# Substitutions in a minibinder against the nitrite reductase (NADH) small subunit

The binder covers an exposed strand and its neighbouring loops on the small subunit of nitrite reductase (NADH) from Actinomycetes. This surface offers backbone for strand pairing, flanked by hydrophobic and polar side chains. All structures and binding outcomes here come from computation, not experiment.

Target sequence: MTTTPEATIVRERAGRPAARWFDICSYAGLTPERGACAMVEGTQVAIFRTFDGRLYALSNLDPFSGAYVLSRGILGTRDEAPTVASPMYKQVFDLRTGACLDDPRVALPTFPVRRSGDRVEVALTDEHRQ

Starting binder, 72 residues: MKLIDVEKLSKDSFLVILEKDDKEYEAEVRVDDKGEADPYALYTKDKPNVFMDYDFQEELFDAFKKIDFSKV

Modelled complex:
Amino acid sequence: MTTTPEATIVRERAGRPAARWFDICSYAGLTPERGACAMVEGTQVAIFRTFDGRLYALSNLDPFSGAYVLSRGILGTRDEAPTVASPMYKQVFDLRTGACLDDPRVALPTFPVRRSGDRVEVALTDEHRQ
Amino acid sequence: MKLIDVEKLSKDSFLVILEKDDKEYEAEVRVDDKGEADPYALYTKDKPNVFMDYDFQEELFDAFKKIDFSKV
């Protein structure tokens, strides 16, 4: 169990895991339909802004190739789900859930992400932090 | 983006030091048998968190392509 770094604002462990929100970038700094990524406390997070302006965050690690490449993937839609296809072996992941649509045994971690004013923030919990 | 230095860390991993907009970045990369670099970690001097937008990623991978890791 990793001791959580001091988060002066949110430190509640009695009833549910505390989330710590990290400031990542400006919202305008995310190009629609292009992935970006961030190193956040040792976790590499892929961040997507879809054409309709919604935000999604997934692990950047492609579990099929072992490479940190999801942010360089191609965004699309399958059966109304927003998706990203890995550039390595082309597996397709649901942006909302992290589920691999080509192999139901596989899912990527997802992360809470929000727009706060003109900033984009991502939340990590103790389970996300390595 | 300017390549500053490359150091071998292990059989297949390297530290790549880069400069962009007067900021220095350190990338730890794993290099596969085709010579392709995968940056599993990226740092700045004083901050644990680094953001890479689309253009930054393109510049970073372009810089990696110019390195012959077999000679490091």
């Amino acid at each position: 169990m990793t001791t959580t770094p001091e988060a002066t604002i949110v430190r509640e462990r009695a009833g549910r895991p505390a989330a710590r929100w990290f400031d990542i970038c400006s919202y305008a700094g995310l190009t629609p339909e292009r992935g970006a990524c961030a190193m956040v406390e040792g976790t590499q997070v892929a961040i997507f802004r879809t054409f309709d302006g919604r935000l999604y965050a997934l692990s950047n690690l492609d579990p099929f190739s072992g490479a940190y490449v999801l942010s360089r993937g191609i965004l699309g839609t399958r059966d109304e789900a927003p998706t990203v296809a890995s550039p390595m072996y082309k597996q397709v992941f649901d942006l909302r859930t992290g589920a691999c649509l080509d192999d139901p045994r596989v899912a990527l971690p997802t992360f809470p992400v929000r727009r706060s004013g003109d900033r984009v923030e991502v939340a990590l919990t103790d389970e996300h932090r390595q | 983006m300017k390549l500053i230095d490359v150091e071998k860390l292990s059989k297949d991993s390297f530290l790549v030091i880069l400069e962009k907009d007067d900021k220095e970045y350190e990338a730890e990369v794993r290099v596969d048998d085709k010579g392709e670099a995968d940056p599993y970690a990226l740092y700045t001097k004083d901050k644990p968190n680094v953001f890479m937008d689309y253009d930054f990623q393109e510049e970073l991978f372009d810089a990696f392509k110019k390195i012959d890791f077999s000679k490091v």

Binder V50 and M52 pair with the backbone of target M39 and C37, while another binder strand and a helix reach the surrounding loops. Target residues are labelled as such throughout; all others belong to the binder. Each mutant is made from and compared with the current lead, initially the starting binder.

## A to G at position 41, F to L at 51, Y to Q at 54

A41 grazes target M39 and Q44, F51 nestles among target I24, C25, L30 and A36, and Y54 rests on target R34. The predicted effect on affinity is strongly detrimental. No reliable complex emerges, perhaps because two aromatic contacts are lost together.

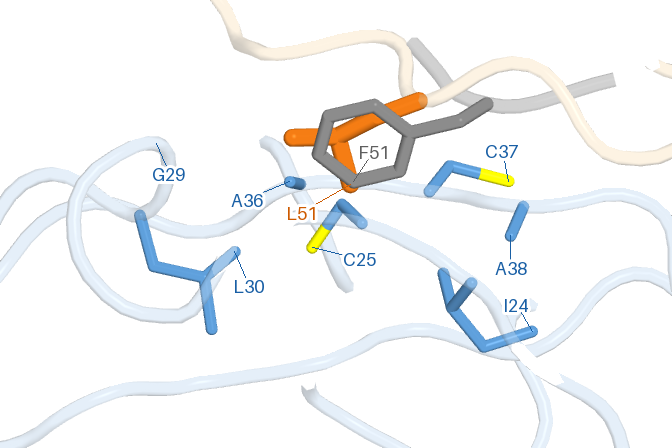
F to L at position 51 near target I24, L30 and A36, with the old side chain gray, the new orange and target residues blue. Each close-up shows one of several predicted models, with close polar atoms joined by dashes; the text counts only contacts that most of the models share.

## V to I at position 50, F to I at 51, M to L at 52

These residues form the pairing strand, where M52 also leans on target C37. With these substitutions, the binder is predicted to bind far less avidly. Its placement becomes uncertain, suggesting that hydrophobicity without matching shape is insufficient.

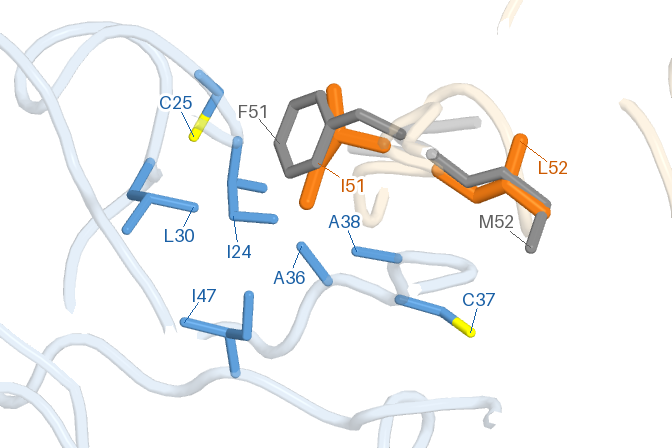
F to I at position 51 and M to L at 52, near target L30 and C37.

## Y to I at position 40, F to W at 51, D to Y at 53

Y40 lies against target Y68, F51 occupies the hydrophobic patch, and D53 skims target G29 and A36. The combination is expected to lower affinity sharply. No dependable arrangement results; tryptophan may be too large for the patch.

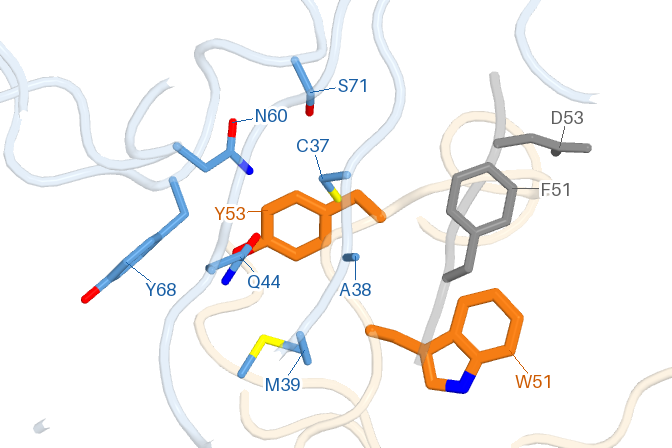
F to W at position 51 and D to Y at 53, overlaid on the lead's pose near target C37 and Y68.

## D to M at position 38, F to D at 61

D38 touches target A67 and hydrogen bonds to the backbone of target Y68; F61 lies against target R72. The prediction is that this pair greatly weakens binding. M38 keeps only the packing, and P39 loses its backbone bond to target Q44. A salt bridge from D61 to target R72 apparently cannot compensate.

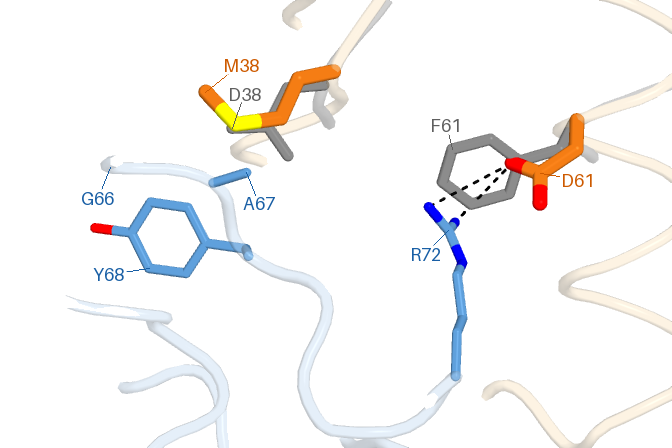
D to M at position 38 and F to D at 61, near target A67, Y68 and R72.

## V to Y at position 50, F to N at 51, M to F at 52

V50 and M52 pair with the target strand on either side of F51. Introducing these substitutions brings a steep decline in predicted binding. The binder finds no settled position, and polar asparagine plausibly suits the hydrophobic patch poorly.

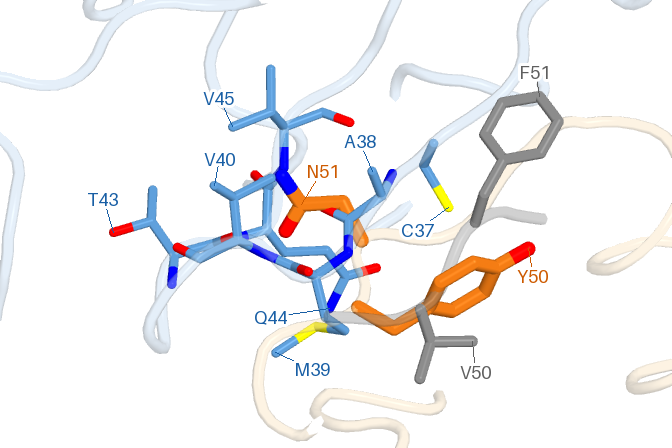
V to Y at position 50 and F to N at 51, overlaid on the lead's pose near target C37 and M39.

## P to N at position 48, Q to T at 57

Loop residue P48 brushes target M39, while helical Q57 hydrogen bonds to target S71 and the backbone of target G35. The modelled hold becomes much looser. N48 makes no lasting contact, V50 gains packing against target M39, and T57 meets target R72. Threonine is probably too short to make glutamine's bonds.

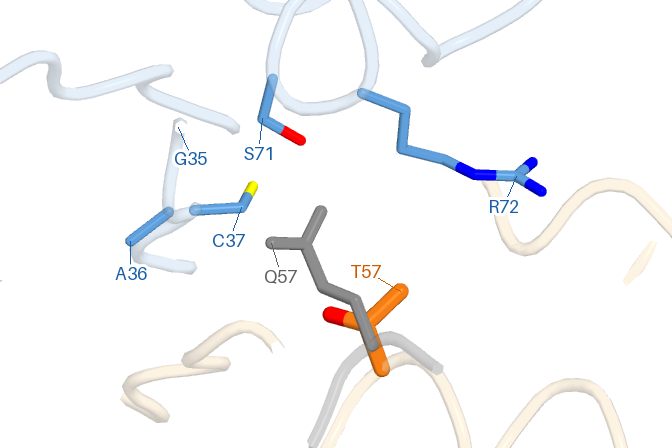
Q to T at position 57, near target G35, S71 and R72.

## E to F at position 36, Y to F at 40, A to N at 41

Along this strand, E36 has no stable partner, Y40 contacts target Y68 and Q44, and A41 grazes target M39 and Q44. The predicted effect on affinity is beneficial, and this mutant becomes the current lead. F36 covers target V69 and M88, while the other two positions keep their contacts. Added hydrophobic burial is the likeliest explanation, although no substitution is isolated.

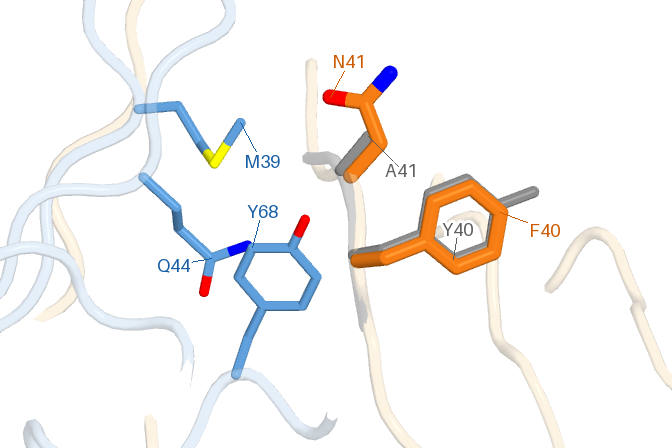
Y to F at position 40 and A to N at 41, near target M39, Q44 and Y68.

## D to M at position 38, F to L at 51

D38 bonds to the backbone of target Y68, and F51 fills the patch around target L30. With both replaced, the binder is expected to bind far less avidly. No credible complex forms, possibly because separate anchors are disturbed together.

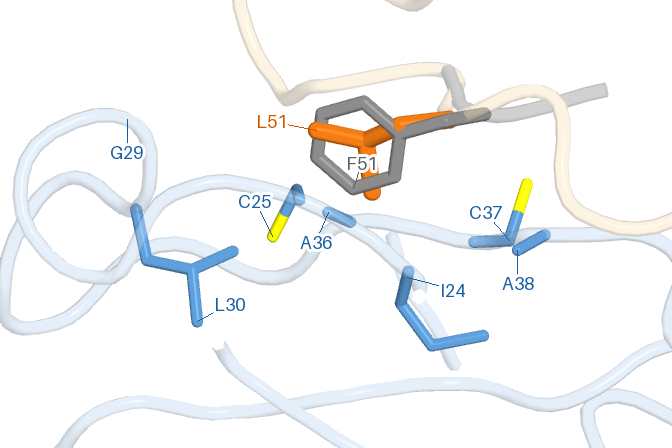
F to L at position 51, near target I24, C25 and L30.

## F to Y at position 36, N to D at 49, Y to W at 54

F36 covers target V69 and M88, N49 contacts target M39 and E41, and Y54 meets target R34. These substitutions are expected to leave affinity about intact, so the lead stays. Y36 adds a hydrogen bond to target R72, D49 reaches target V40, and W54 extends to target G35 and R72. Similar chemistry seems to preserve the old contacts, but the additions bring no evident benefit.

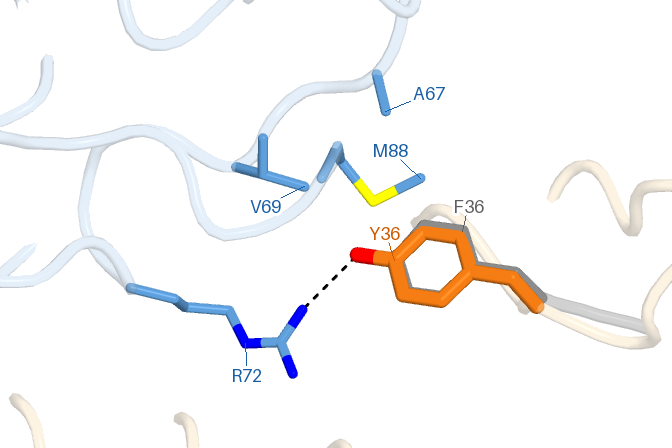
F to Y at position 36, near target V69, R72 and M88.

## P to T at position 39, D to V at 53, Y to Q at 54

P39 bonds through its backbone to target Q44, D53 skims target G29 and A36, and Y54 rests on target R34. The expectation is that this set greatly weakens binding. The docking is unresolved; losing the ring against the arginine may contribute.

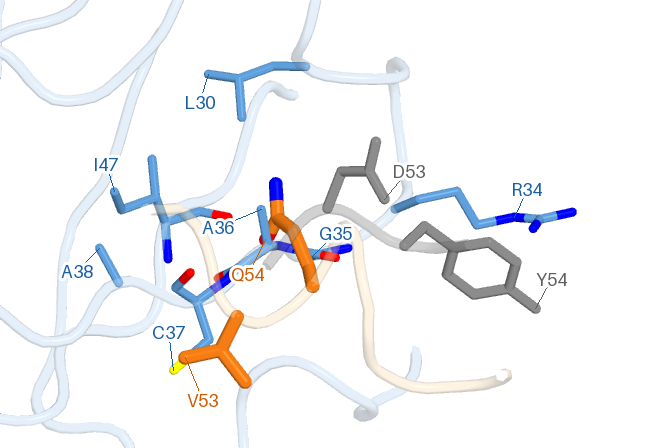
D to V at position 53 and Y to Q at 54, overlaid on the lead's pose near target R34 and A36.

## D to E at position 38, F to W at 51, D to Y at 53

D38 contacts target A67 and Y68, while F51 and D53 lie by target A36. Introducing these larger residues produces a steep decline in predicted binding. Crowding is a possible cause, but there is no trustworthy complex to confirm it.

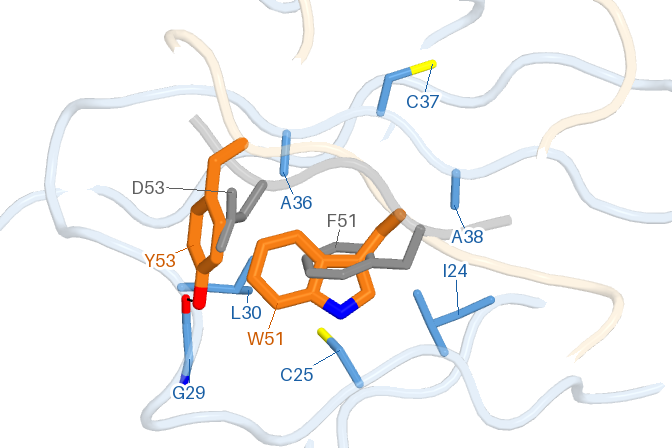
F to W at position 51 and D to Y at 53, near target G29, L30 and A36.

## L to V at position 42, D to P at 53

Strand residue L42 brushes target M39, and loop residue D53 skims target G29 and A36. The modelled hold becomes tighter, making this mutant the current lead. Both positions remain peripheral, but N49 gains packing against target V40 and another hydrogen bond to target E41, and M52 reaches target M39. Proline may stiffen the link between strand and helix, though valine could also contribute.

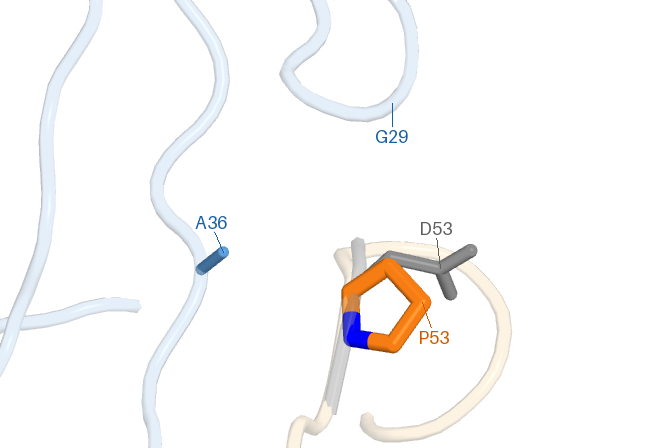
D to P at position 53, near target G29 and A36.

## Y to V at position 54, E to P at 58

Y54 now both rests on and hydrogen bonds to target R34; E58 has no persistent partner. The predicted effect on affinity is severely detrimental. No convincing complex remains, perhaps because valine offers the arginine less surface and proline disrupts the helix.

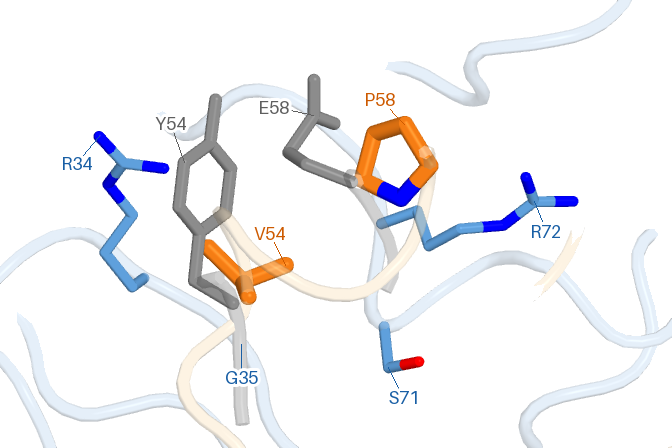
Y to V at position 54 and E to P at 58, near target R34 and R72.

## N to H at position 49, F to G at 51

N49 engages target M39, V40 and E41, and F51 fills the hydrophobic patch. With this pair, the binder is predicted to bind much less avidly. Its position is undetermined; glycine would presumably leave the patch empty and loosen the strand.

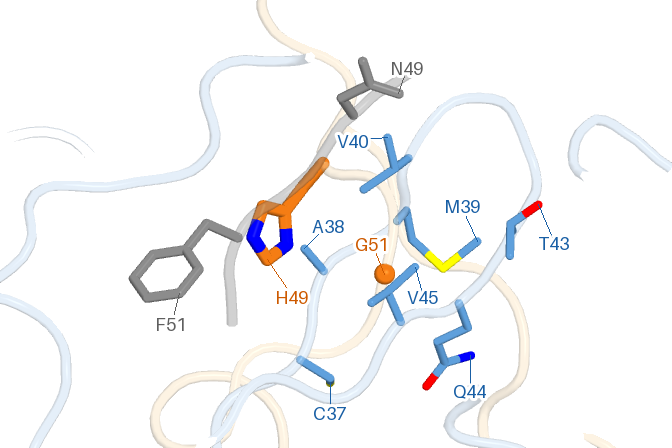
N to H at position 49 and F to G at 51, overlaid on the lead's pose near target M39 and V40.

## V to A at position 42, Y to S at 54

V42 brushes target M39, while Y54 holds target R34. Shortening both is expected to lower affinity greatly. No reliable interface emerges, again consistent with a need for a ring beside the arginine.

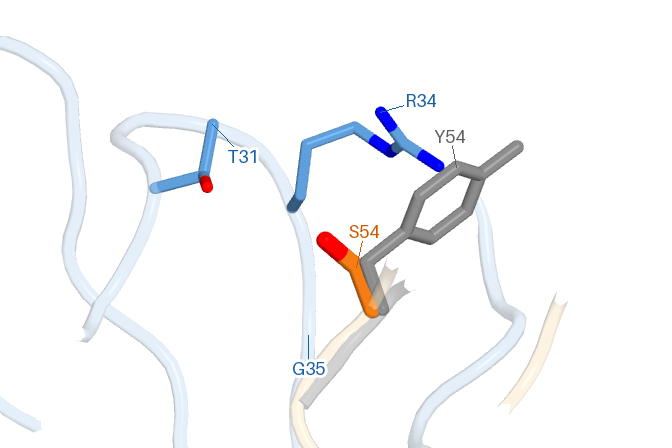
Y to S at position 54, near target T31, R34 and G35.

## F to Y at position 40, N to G at 41

F40 contacts target Y68 and Q44, and N41 grazes target M39 and Q44. The prediction is that binding stays essentially unchanged, and the lead is retained. Both positions keep their contacts. Y43 and V50 replace N49 against target M39, and N49 loses its added bond to target E41. This tolerance indirectly supports F36 as the source of the earlier gain.

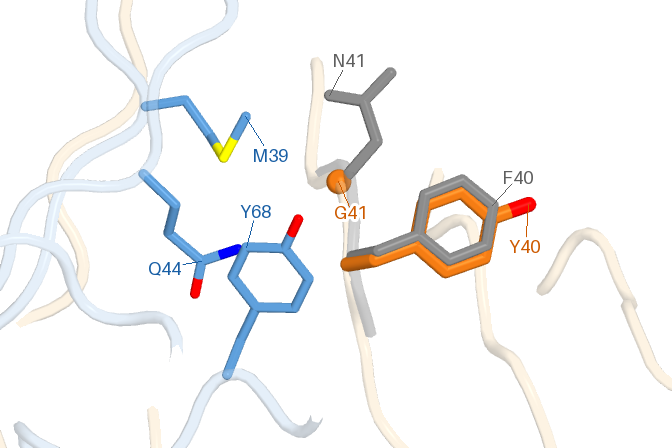
F to Y at position 40 and N to G at 41, near target M39, Q44 and Y68.

## D to L at position 38, Q to K at 57

D38 bonds to target Y68, while Q57 bonds to target G35 and S71 and touches target C37. Introducing the pair gives a large decline in predicted binding. No clear docking survives, plausibly because neither replacement reproduces those hydrogen bonds.

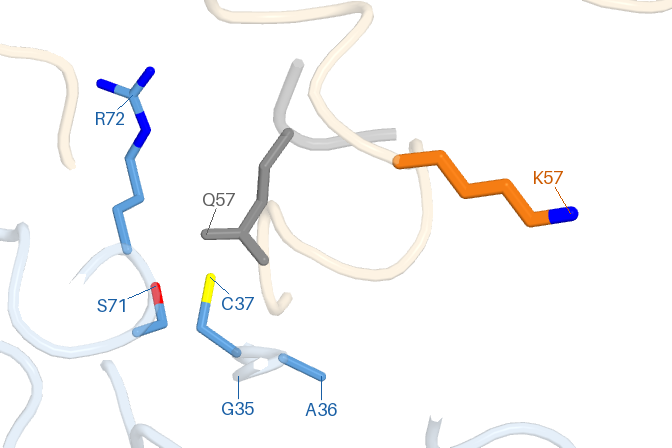
Q to K at position 57, overlaid on the lead's pose near target G35 and S71.

## D to A at position 38, V to Q at 42, M to K at 52

D38 contacts target A67 and Y68, V42 brushes target M39, and M52 lies across target C37, A38 and M39. The modelled hold becomes far looser, without a well-defined complex. Alanine cannot make aspartate's side-chain bond, and lysine may bring charge onto a nonpolar surface.

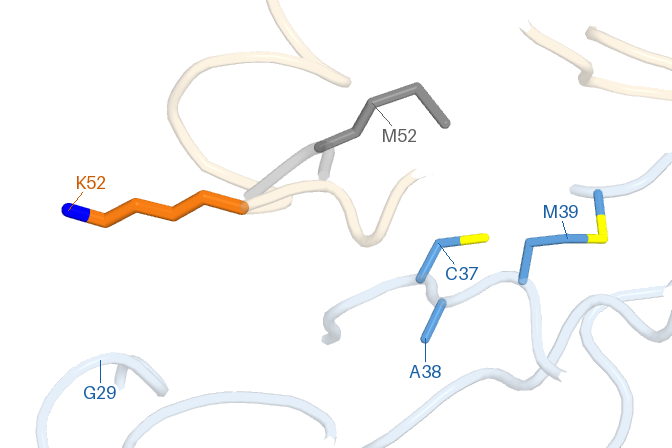
M to K at position 52, near target C37, A38 and M39.

## N to D at position 49, M to F at 52

N49 hydrogen bonds to target E41, and M52 spans target C37 to M39. The predicted effect on affinity is strongly detrimental. D49 keeps its packing but bonds only to the backbone of target E41, F52 loses target A38, and Q57 loses target C37. Because an earlier lead tolerates D49, suspicion falls on the rigid ring, though repulsion from target E41 may also matter.

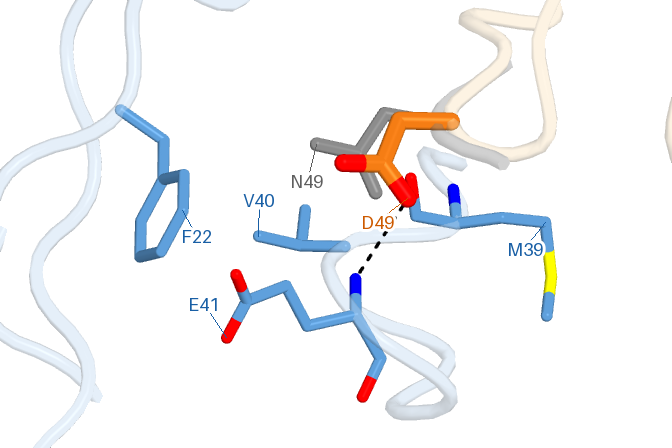
N to D at position 49, near target M39, V40 and E41.

## What the target wants from a binder

The best design by prediction carries E to F at position 36, Y to F at 40, A to N at 41, L to V at 42 and D to P at 53, and its interface is confidently modelled.

Final sequence: MKLIDVEKLSKDSFLVILEKDDKEYEAEVRVDDKGFADPFNVYTKDKPNVFMPYDFQEELFDAFKKIDFSKV

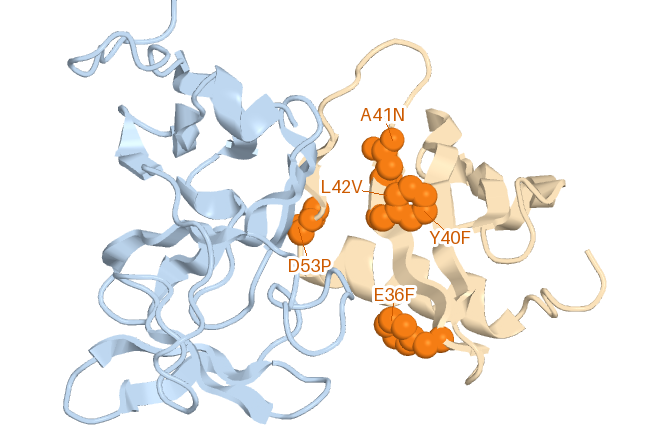
The final complex, with the target pale blue, the binder pale orange and substituted side chains as orange spheres.

The predictions favor strand pairing through binder positions 50 and 52, with phenylalanine at 51 on the hydrophobic patch and flexible methionine at 52. Around this core they favor D38 and Q57 for hydrogen bonds to the target's loops, N49 beside target E41, and aromatic rings at 36, 40, 54 and 61, facing target V69, Y68, R34 and R72 respectively. Ring identity appears flexible at 36, 40 and 54, and V42 with P53 is favored as a pair.

The predictions disfavor mutants that replace D38, F51, M52 or Q57, even conservatively, or that remove the ring at 54. Because every mutant combines substitutions, these preferences for individual positions remain inferences.